# Side-chain swaps in a nanobody against thioredoxin

The binder, a nanobody, covered the surface of thioredoxin around its redox-active WCGPC motif, along with neighbouring loops, short stretches of helix and part of a strand. Every structure and binding outcome here was computed, and none was measured in an assay.

Target sequence: MAHQLTDADFAEKTAKGHVLIDLYADWCGPCKMMAPIIDEISQEYEGKIAVYKLDVDQNQETPGKFGVSSIPVLVFMNDGEEVGRAVGFQSKDDLEDKFKELGWL

Starting nanobody: QVQLVESGGGLVQAGGSLRLSCAASGSIFGIAKMGWYRQAPGKERELVAAITRDGKTNYADSVKGRFTISRDNAKNTVYLQMNSLKPEDTAVYYCNFYIEDDEPDNDVYKSYWGKGTPVTVSS

Backbone model:
Amino acid sequence: MAHQLTDADFAEKTAKGHVLIDLYADWCGPCKMMAPIIDEISQEYEGKIAVYKLDVDQNQETPGKFGVSSIPVLVFMNDGEEVGRAVGFQSKDDLEDKFKELGWL
Amino acid sequence: QVQLVESGGGLVQAGGSLRLSCAASGSIFGIAKMGWYRQAPGKERELVAAITRDGKTNYADSVKGRFTISRDNAKNTVYLQMNSLKPEDTAVYYCNFYIEDDEPDNDVYKSYWGKGTPVTVSS
């Protein structure tokens, strides 16, 4: 299960390693469809990719920093730096293709 | 081009009431969520209240029972009725809408913010 991320712990939790962040809201249909995929990725890649989710209704600072003005969006980080993003619904295959592209697999 | 315009802010004595409005103009395909946020000096912006397309509401604990959010879908307008105001409610109030993107099969909601309306509650 992907762990919640907040504006308060964002910098600490994303400072090192390969990090995937799912920016979502509870009312967002495509976000809800993606949630089980994100949870599966979190379990399958435990120890290799840290997977978080961030509620954009409750956390305003982090979306502002990334210039995120749409959801769903996934942000890919390496050692505290954004290295990619994907806008809109993503399948498991889409995510794994992106991991390969980034050299995370 | 979507624009959000807030109104109804101002100065009010503690215990008083204000009603905020925020209307969206432009090309609107559908509004999934309307919300009110506030930012007090030296603090981070926080959610006050939100209302979804089907009328489900969410309130910050600090305003439950005092504030009521409602929406008029025909006018693309959200309201915030603020009763029993306290000095702690002093902030700039911002409306935020998530609006459906017009791209087919994109399944994306875009966030729009108003410029803010100041509310000052004097003791």

Numbering runs sequentially along each chain, without an antibody scheme. Residues belong to the nanobody unless marked as the target's.

At the start, A32 and K33 of CDR1, T52 of CDR2, and Y98 and Y109 of CDR3 surrounded target W27. CDR3 also formed backbone hydrogen bonds with target S69 and I71, while framework residues Y37 and W113 rested against target Q60. Each step was compared with the working design, the best found up to that point.

## Step 1: K33R and E103Y

Predicted affinity rose with K33R and E103Y. Like the lysine, R33 packed against target W27 and formed a salt bridge with target D57. Its flat, charged guanidinium group may suit an aromatic ring beside a carboxylate. Position 103, in CDR3, made no lasting contact before or after. Neither swap was isolated, and both entered the working design.

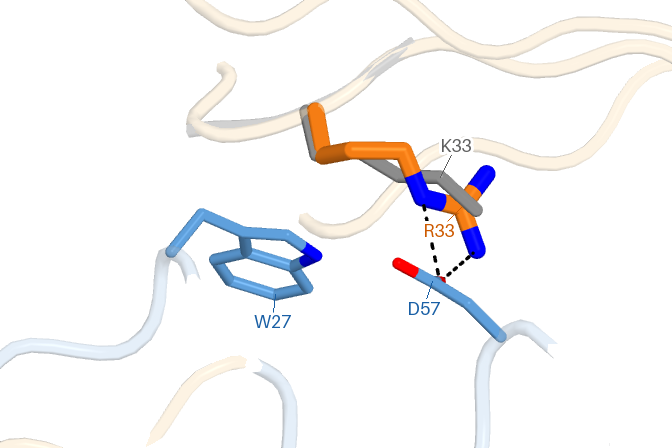
K33R beside target W27 and D57, with the old side chain gray, the new one orange and target residues blue. Dashes in these pictures mark polar contacts in a single prediction; a bond that most other predictions lack is treated as absent in the text.

## Step 2: Y98L and N106K

Y98L with N106K produced a large predicted loss, and no reliable pose emerged. Y98 had lain against target W27, V56 and I71, whereas N106 in CDR3 only grazed target G88 and F89. Losing the aromatic ring from that hydrophobic patch seemed the likelier cause. Both swaps were discarded.

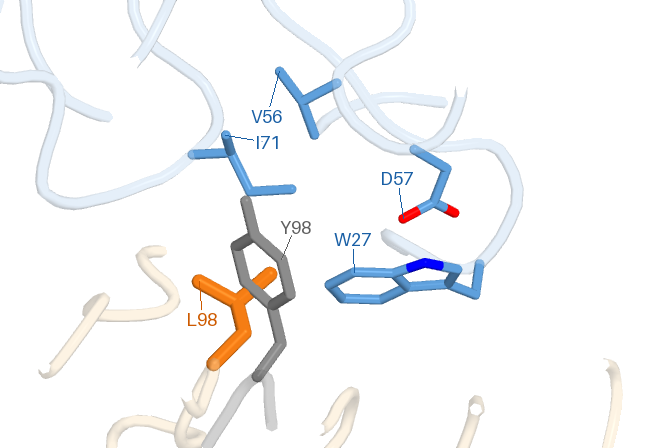
Y98L with target W27, V56, D57 and I71.

## Step 3: R33H and Y109F

R33H and Y109F were predicted to impair binding and were dropped. H33 packed against target W27 and hydrogen-bonded to it, but the salt bridge to target D57 disappeared. F109 kept the tyrosine's packing on target W27, C28 and P30 and its backbone bond to target I71. This pointed to the missing salt bridge, without clearing Y109F.

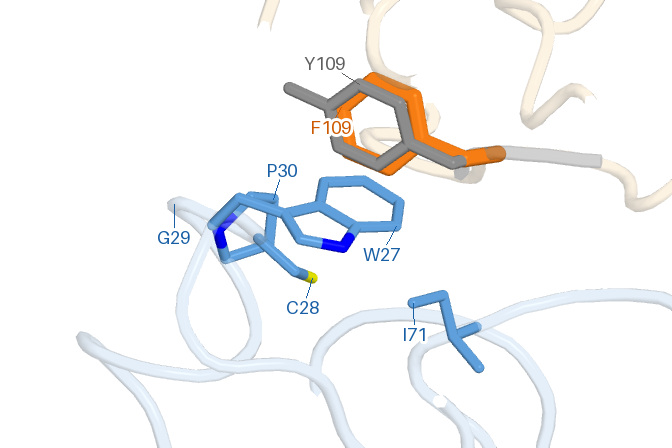
Y109F with target W27, C28, G29, P30 and I71.

## Step 4: N58E and D107Q

Predicted affinity was essentially unchanged by N58E and D107Q. In CDR2, E58 turned a marginal contact with target Q58 into a hydrogen bond but brought negative charge near target D57, effects that may have cancelled. Q107 lay against target P30 as the aspartate had, and Y98 lost contact with target V56. Neither swap was kept.

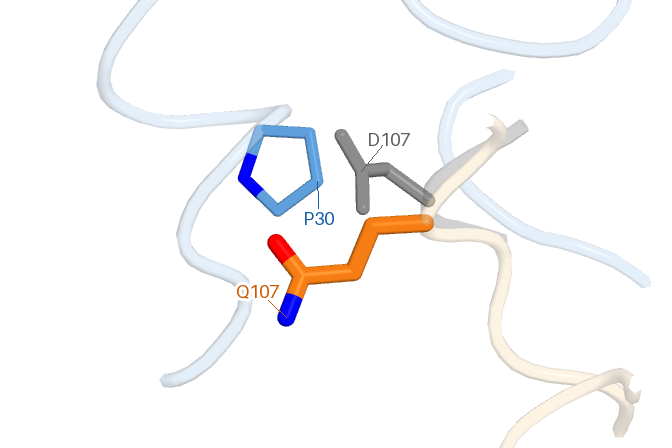
D107Q next to target P30.

## Step 5: R33K and Y98E

With R33K and Y98E, predicted affinity fell sharply and the binder could not be placed with confidence. Lysine had already supported the starting interface, so suspicion fell on E98, a carboxylate replacing a ring amid target W27, V56 and I71. The working design stood.

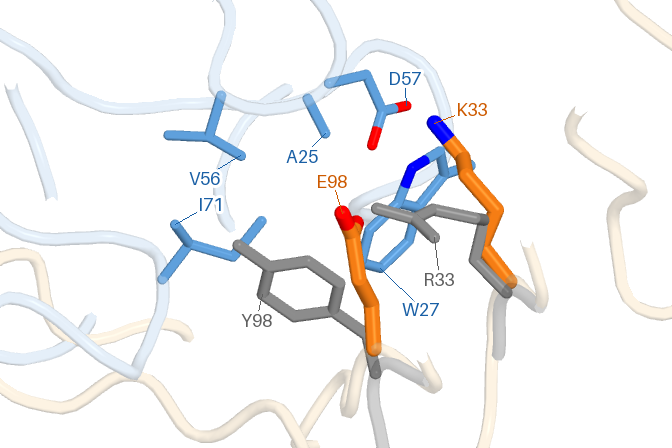
Y98E and R33K, overlaid on the earlier pose, with target W27, V56, D57 and I71.

## Step 6: R33K and T52L

The variant carrying R33K and T52L was inferior by the score and was set aside. K33 retained the salt bridge to target D57, and both new residues packed against target W27. V108 gained contact with target S70, but Y37 lost hydrogen bonds to target Q60 and the target D57 backbone. The bulkier leucine or the return to lysine may have shifted the binder.

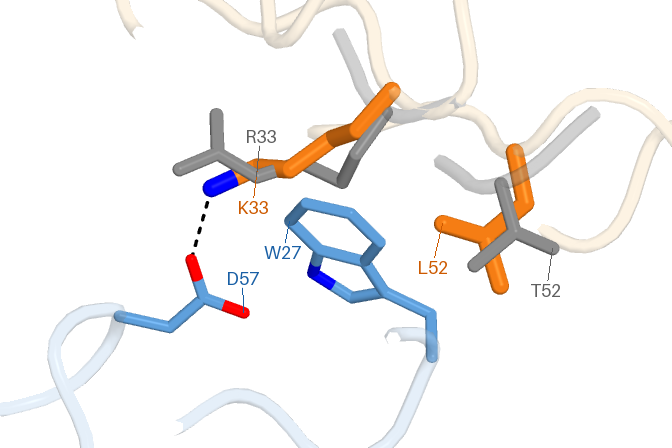
R33K and T52L near target W27 and D57.

## Step 7: F29S and D102Y

F29S and D102Y yielded a predicted gain, and both were carried forward. Neither position 29 in CDR1 nor position 102 in CDR3 touched the target consistently, before or after, and Y109 lost its packing on target P30. The contacts did not explain this result.

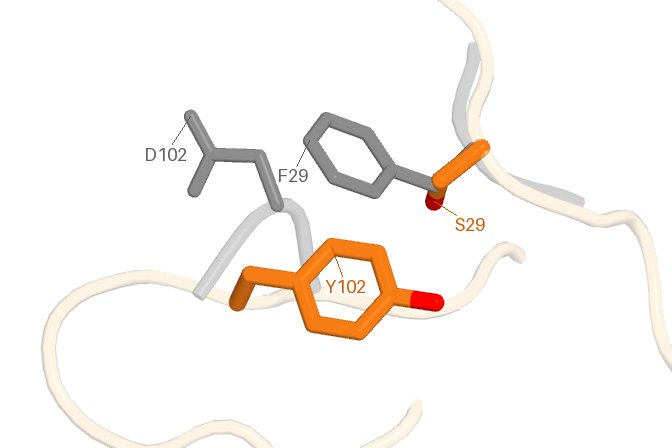
F29S and D102Y, with no target residue close enough to be drawn.

## Step 8: R33Y and Y109F

R33Y with Y109F was expected to be a far weaker binder and was rejected. No credible pose was found. Y109F had been compatible with a pose in step 3, suggesting that the main problem was a bulky, neutral tyrosine where arginine had paired with target D57.

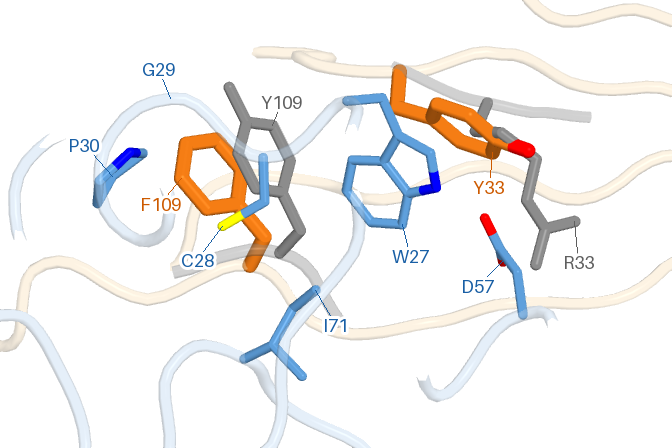
Y109F and R33Y with target W27, C28, P30, D57 and I71.

## Step 9: I99L and D107P

The CDR3 swaps I99L and D107P were predicted to improve binding. D107 had by then only brushed target P30, P72 and G88, whereas P107 packed against target P30. Proline offers a nonpolar ring and may also have stiffened the loop. Position 99 stayed without stable contact, and Y98 lost its packing on target V56. Both swaps joined the working design, their separate contributions unresolved.

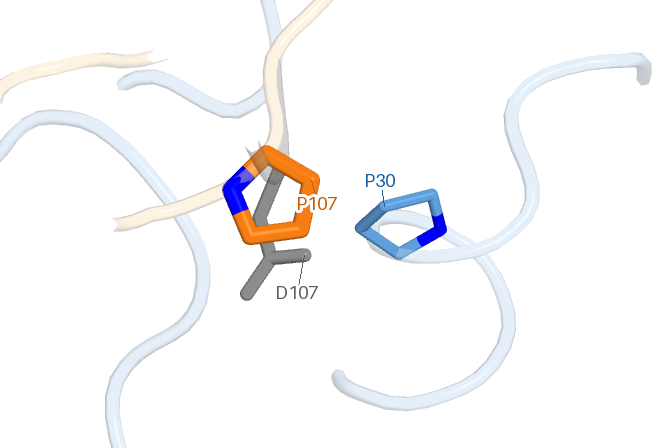
D107P beside target P30.

## Step 10: N106R and S111A

Predicted affinity fell with N106R and S111A. Position 106 traded a hydrogen bond to the target V87 backbone for one to the target F89 backbone, packing on target G88 and a salt bridge with target D94. A111 kept the backbone bond to target S69 but no longer packed against it. The arginine's added contacts did not secure a gain, and neither swap was retained.

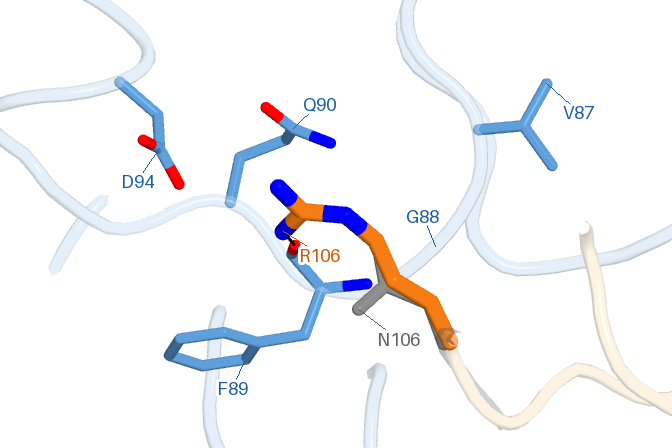
N106R with target V87, G88, F89, Q90 and D94.

## Step 11: V108Q and S111A

A large predicted loss followed V108Q and S111A, which were discarded. Q108 hydrogen-bonded to target S70 where valine had packed, and A111 kept both contacts with target S69. N106 and P107 gained bonds to the target F89 backbone, while Y37 lost its bonds to target D57 and Q60. The binder appeared to have shifted toward one edge of the site at the other's expense.

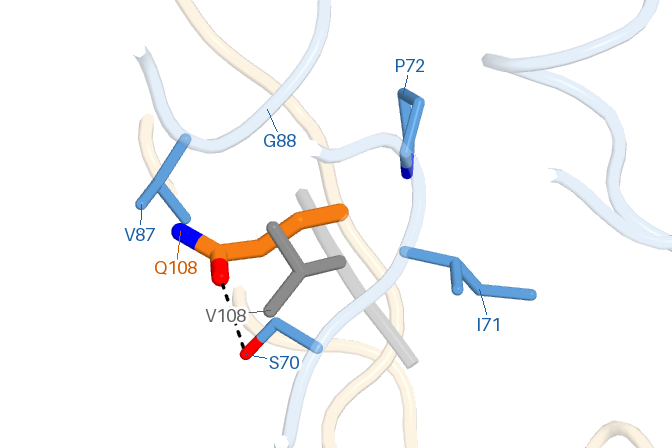
V108Q with target S70, I71, P72, V87 and G88.

## Step 12: A32I and N106R

A32I and N106R left predicted affinity about level, so the working design was unchanged. I32 packed against target W27 as alanine had, and R106 repeated its contacts with target G88, F89 and D94. Unless the two swaps offset each other, arginine was tolerated here, which implicated S111A in step 10.

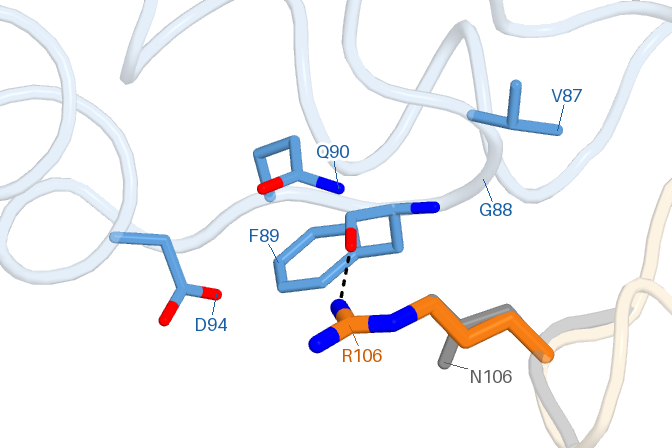
N106R alongside target V87, G88, F89, Q90 and D94.

## Step 13: E100D and V108Q

E100D with V108Q was inferior by the score and was not adopted. Position 100, in CDR3, had no persistent contact in either form. Q108 packed against target V87 instead of target S70, while Y103 lost the contact it had acquired with target V87. The longer, polar glutamine may have displaced the tyrosine.

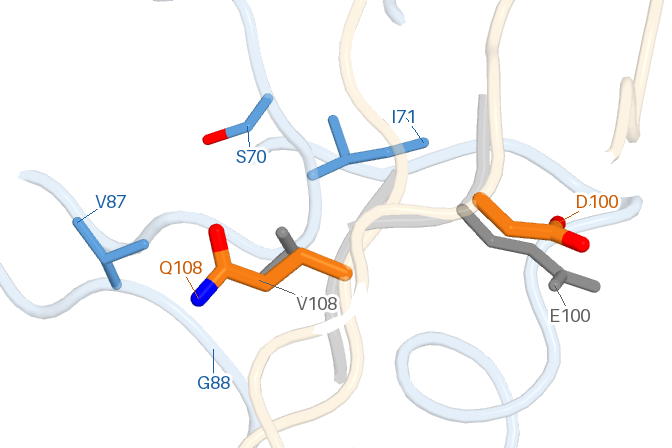
V108Q and E100D with target S70, I71, V87 and G88.

## Step 14: K110A and S111A

K110A and S111A were predicted to impair binding and were dropped. Position 110, in CDR3, only skimmed target S69 and S70 with either side chain. A111 again kept its backbone bond to target S69 but lost the packing. All three variants with S111A had shown predicted losses, suggesting a role for the serine hydroxyl, although that swap was never made alone.

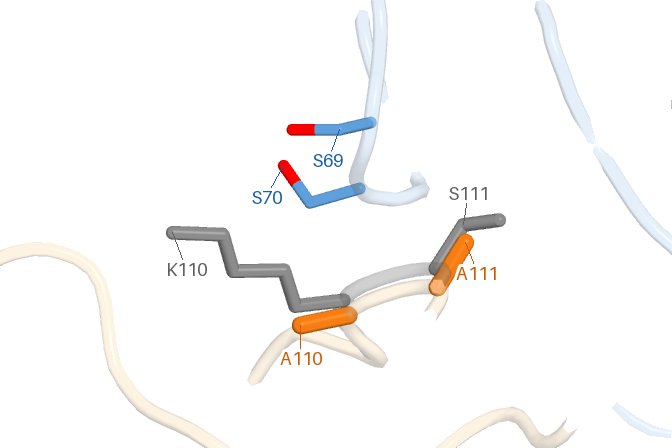
S111A and K110A beside target S69 and S70.

## Step 15: N106R and V108A

Predicted affinity fell steeply with N106R and V108A, and neither was kept. R106 contacted target G88, F89, Q90 and D94, but A108 lost the packing on target S70 and made only glancing contacts. As in step 11, P107 engaged target F89 while Y37 lost both hydrogen bonds. Given step 12, removing the valine's bulk was the more plausible cause.

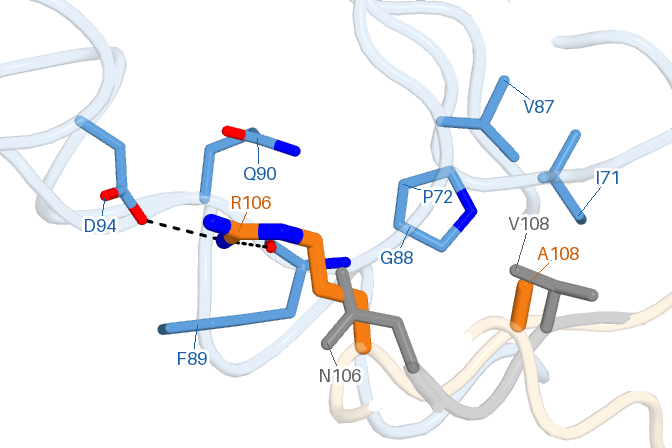
N106R and V108A with target I71, P72, V87, G88, F89, Q90 and D94.

## Step 16: R33W and Y109R

R33W and Y109R gave a large predicted loss, with no dependable pose, and were rejected. Tryptophan could not form the salt bridge with target D57, and arginine replaced the ring that had lain against target W27 and C28 with a flexible cation. Either could have disrupted the interface.

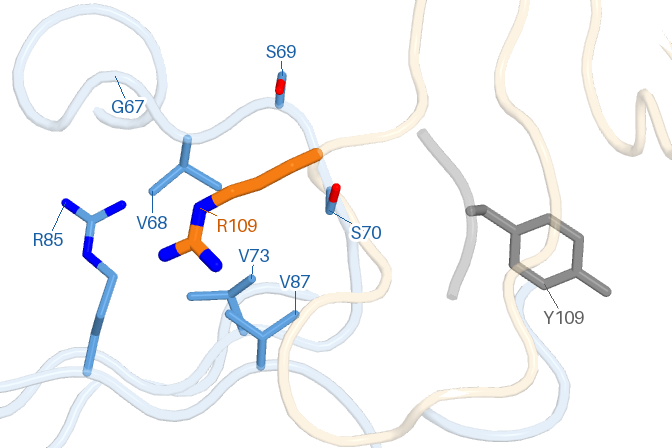
Y109R, overlaid on the earlier pose, with target G67, V68, S69, S70, V73, R85 and V87.

## The final design and what the target favors

The best design came from step 9 and carried F29S, K33R, I99L, D102Y, E103Y and D107P. It was expected to bind far more strongly than the start, with a confidently modelled interface.

Final nanobody: QVQLVESGGGLVQAGGSLRLSCAASGSISGIARMGWYRQAPGKERELVAAITRDGKTNYADSVKGRFTISRDNAKNTVYLQMNSLKPEDTAVYYCNFYLEDYYPDNPVYKSYWGKGTPVTVSS

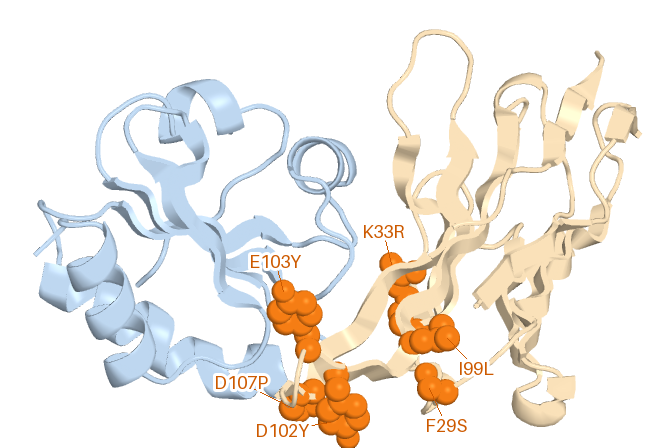
The final complex, with the target pale blue, the binder pale orange and side chains differing from the start as orange spheres.

The predictions favored enclosing target W27 with aromatic rings at 98 and 109 and a long cation at 33, arginine in the best design, that also reached target D57. Along CDR3, they favored proline at 107 against target P30, a compact, branched valine at 108 against target S70, and serine at 111, with the backbones of 109 and 111 bonded to target I71 and S69. Y103 and N106 met target V87, while Y37 and W113 held the side near target Q60. Because swaps came in pairs, these individual preferences remained inferences.

The predictions argued against neutral rings at 33, nonaromatic residues at 98 or 109, glutamine or alanine at 108, and alanine at 111. Reaching for target F89 and D94 brought no predicted gain, and every variant that lost the Y37 hydrogen bonds was expected to bind more weakly.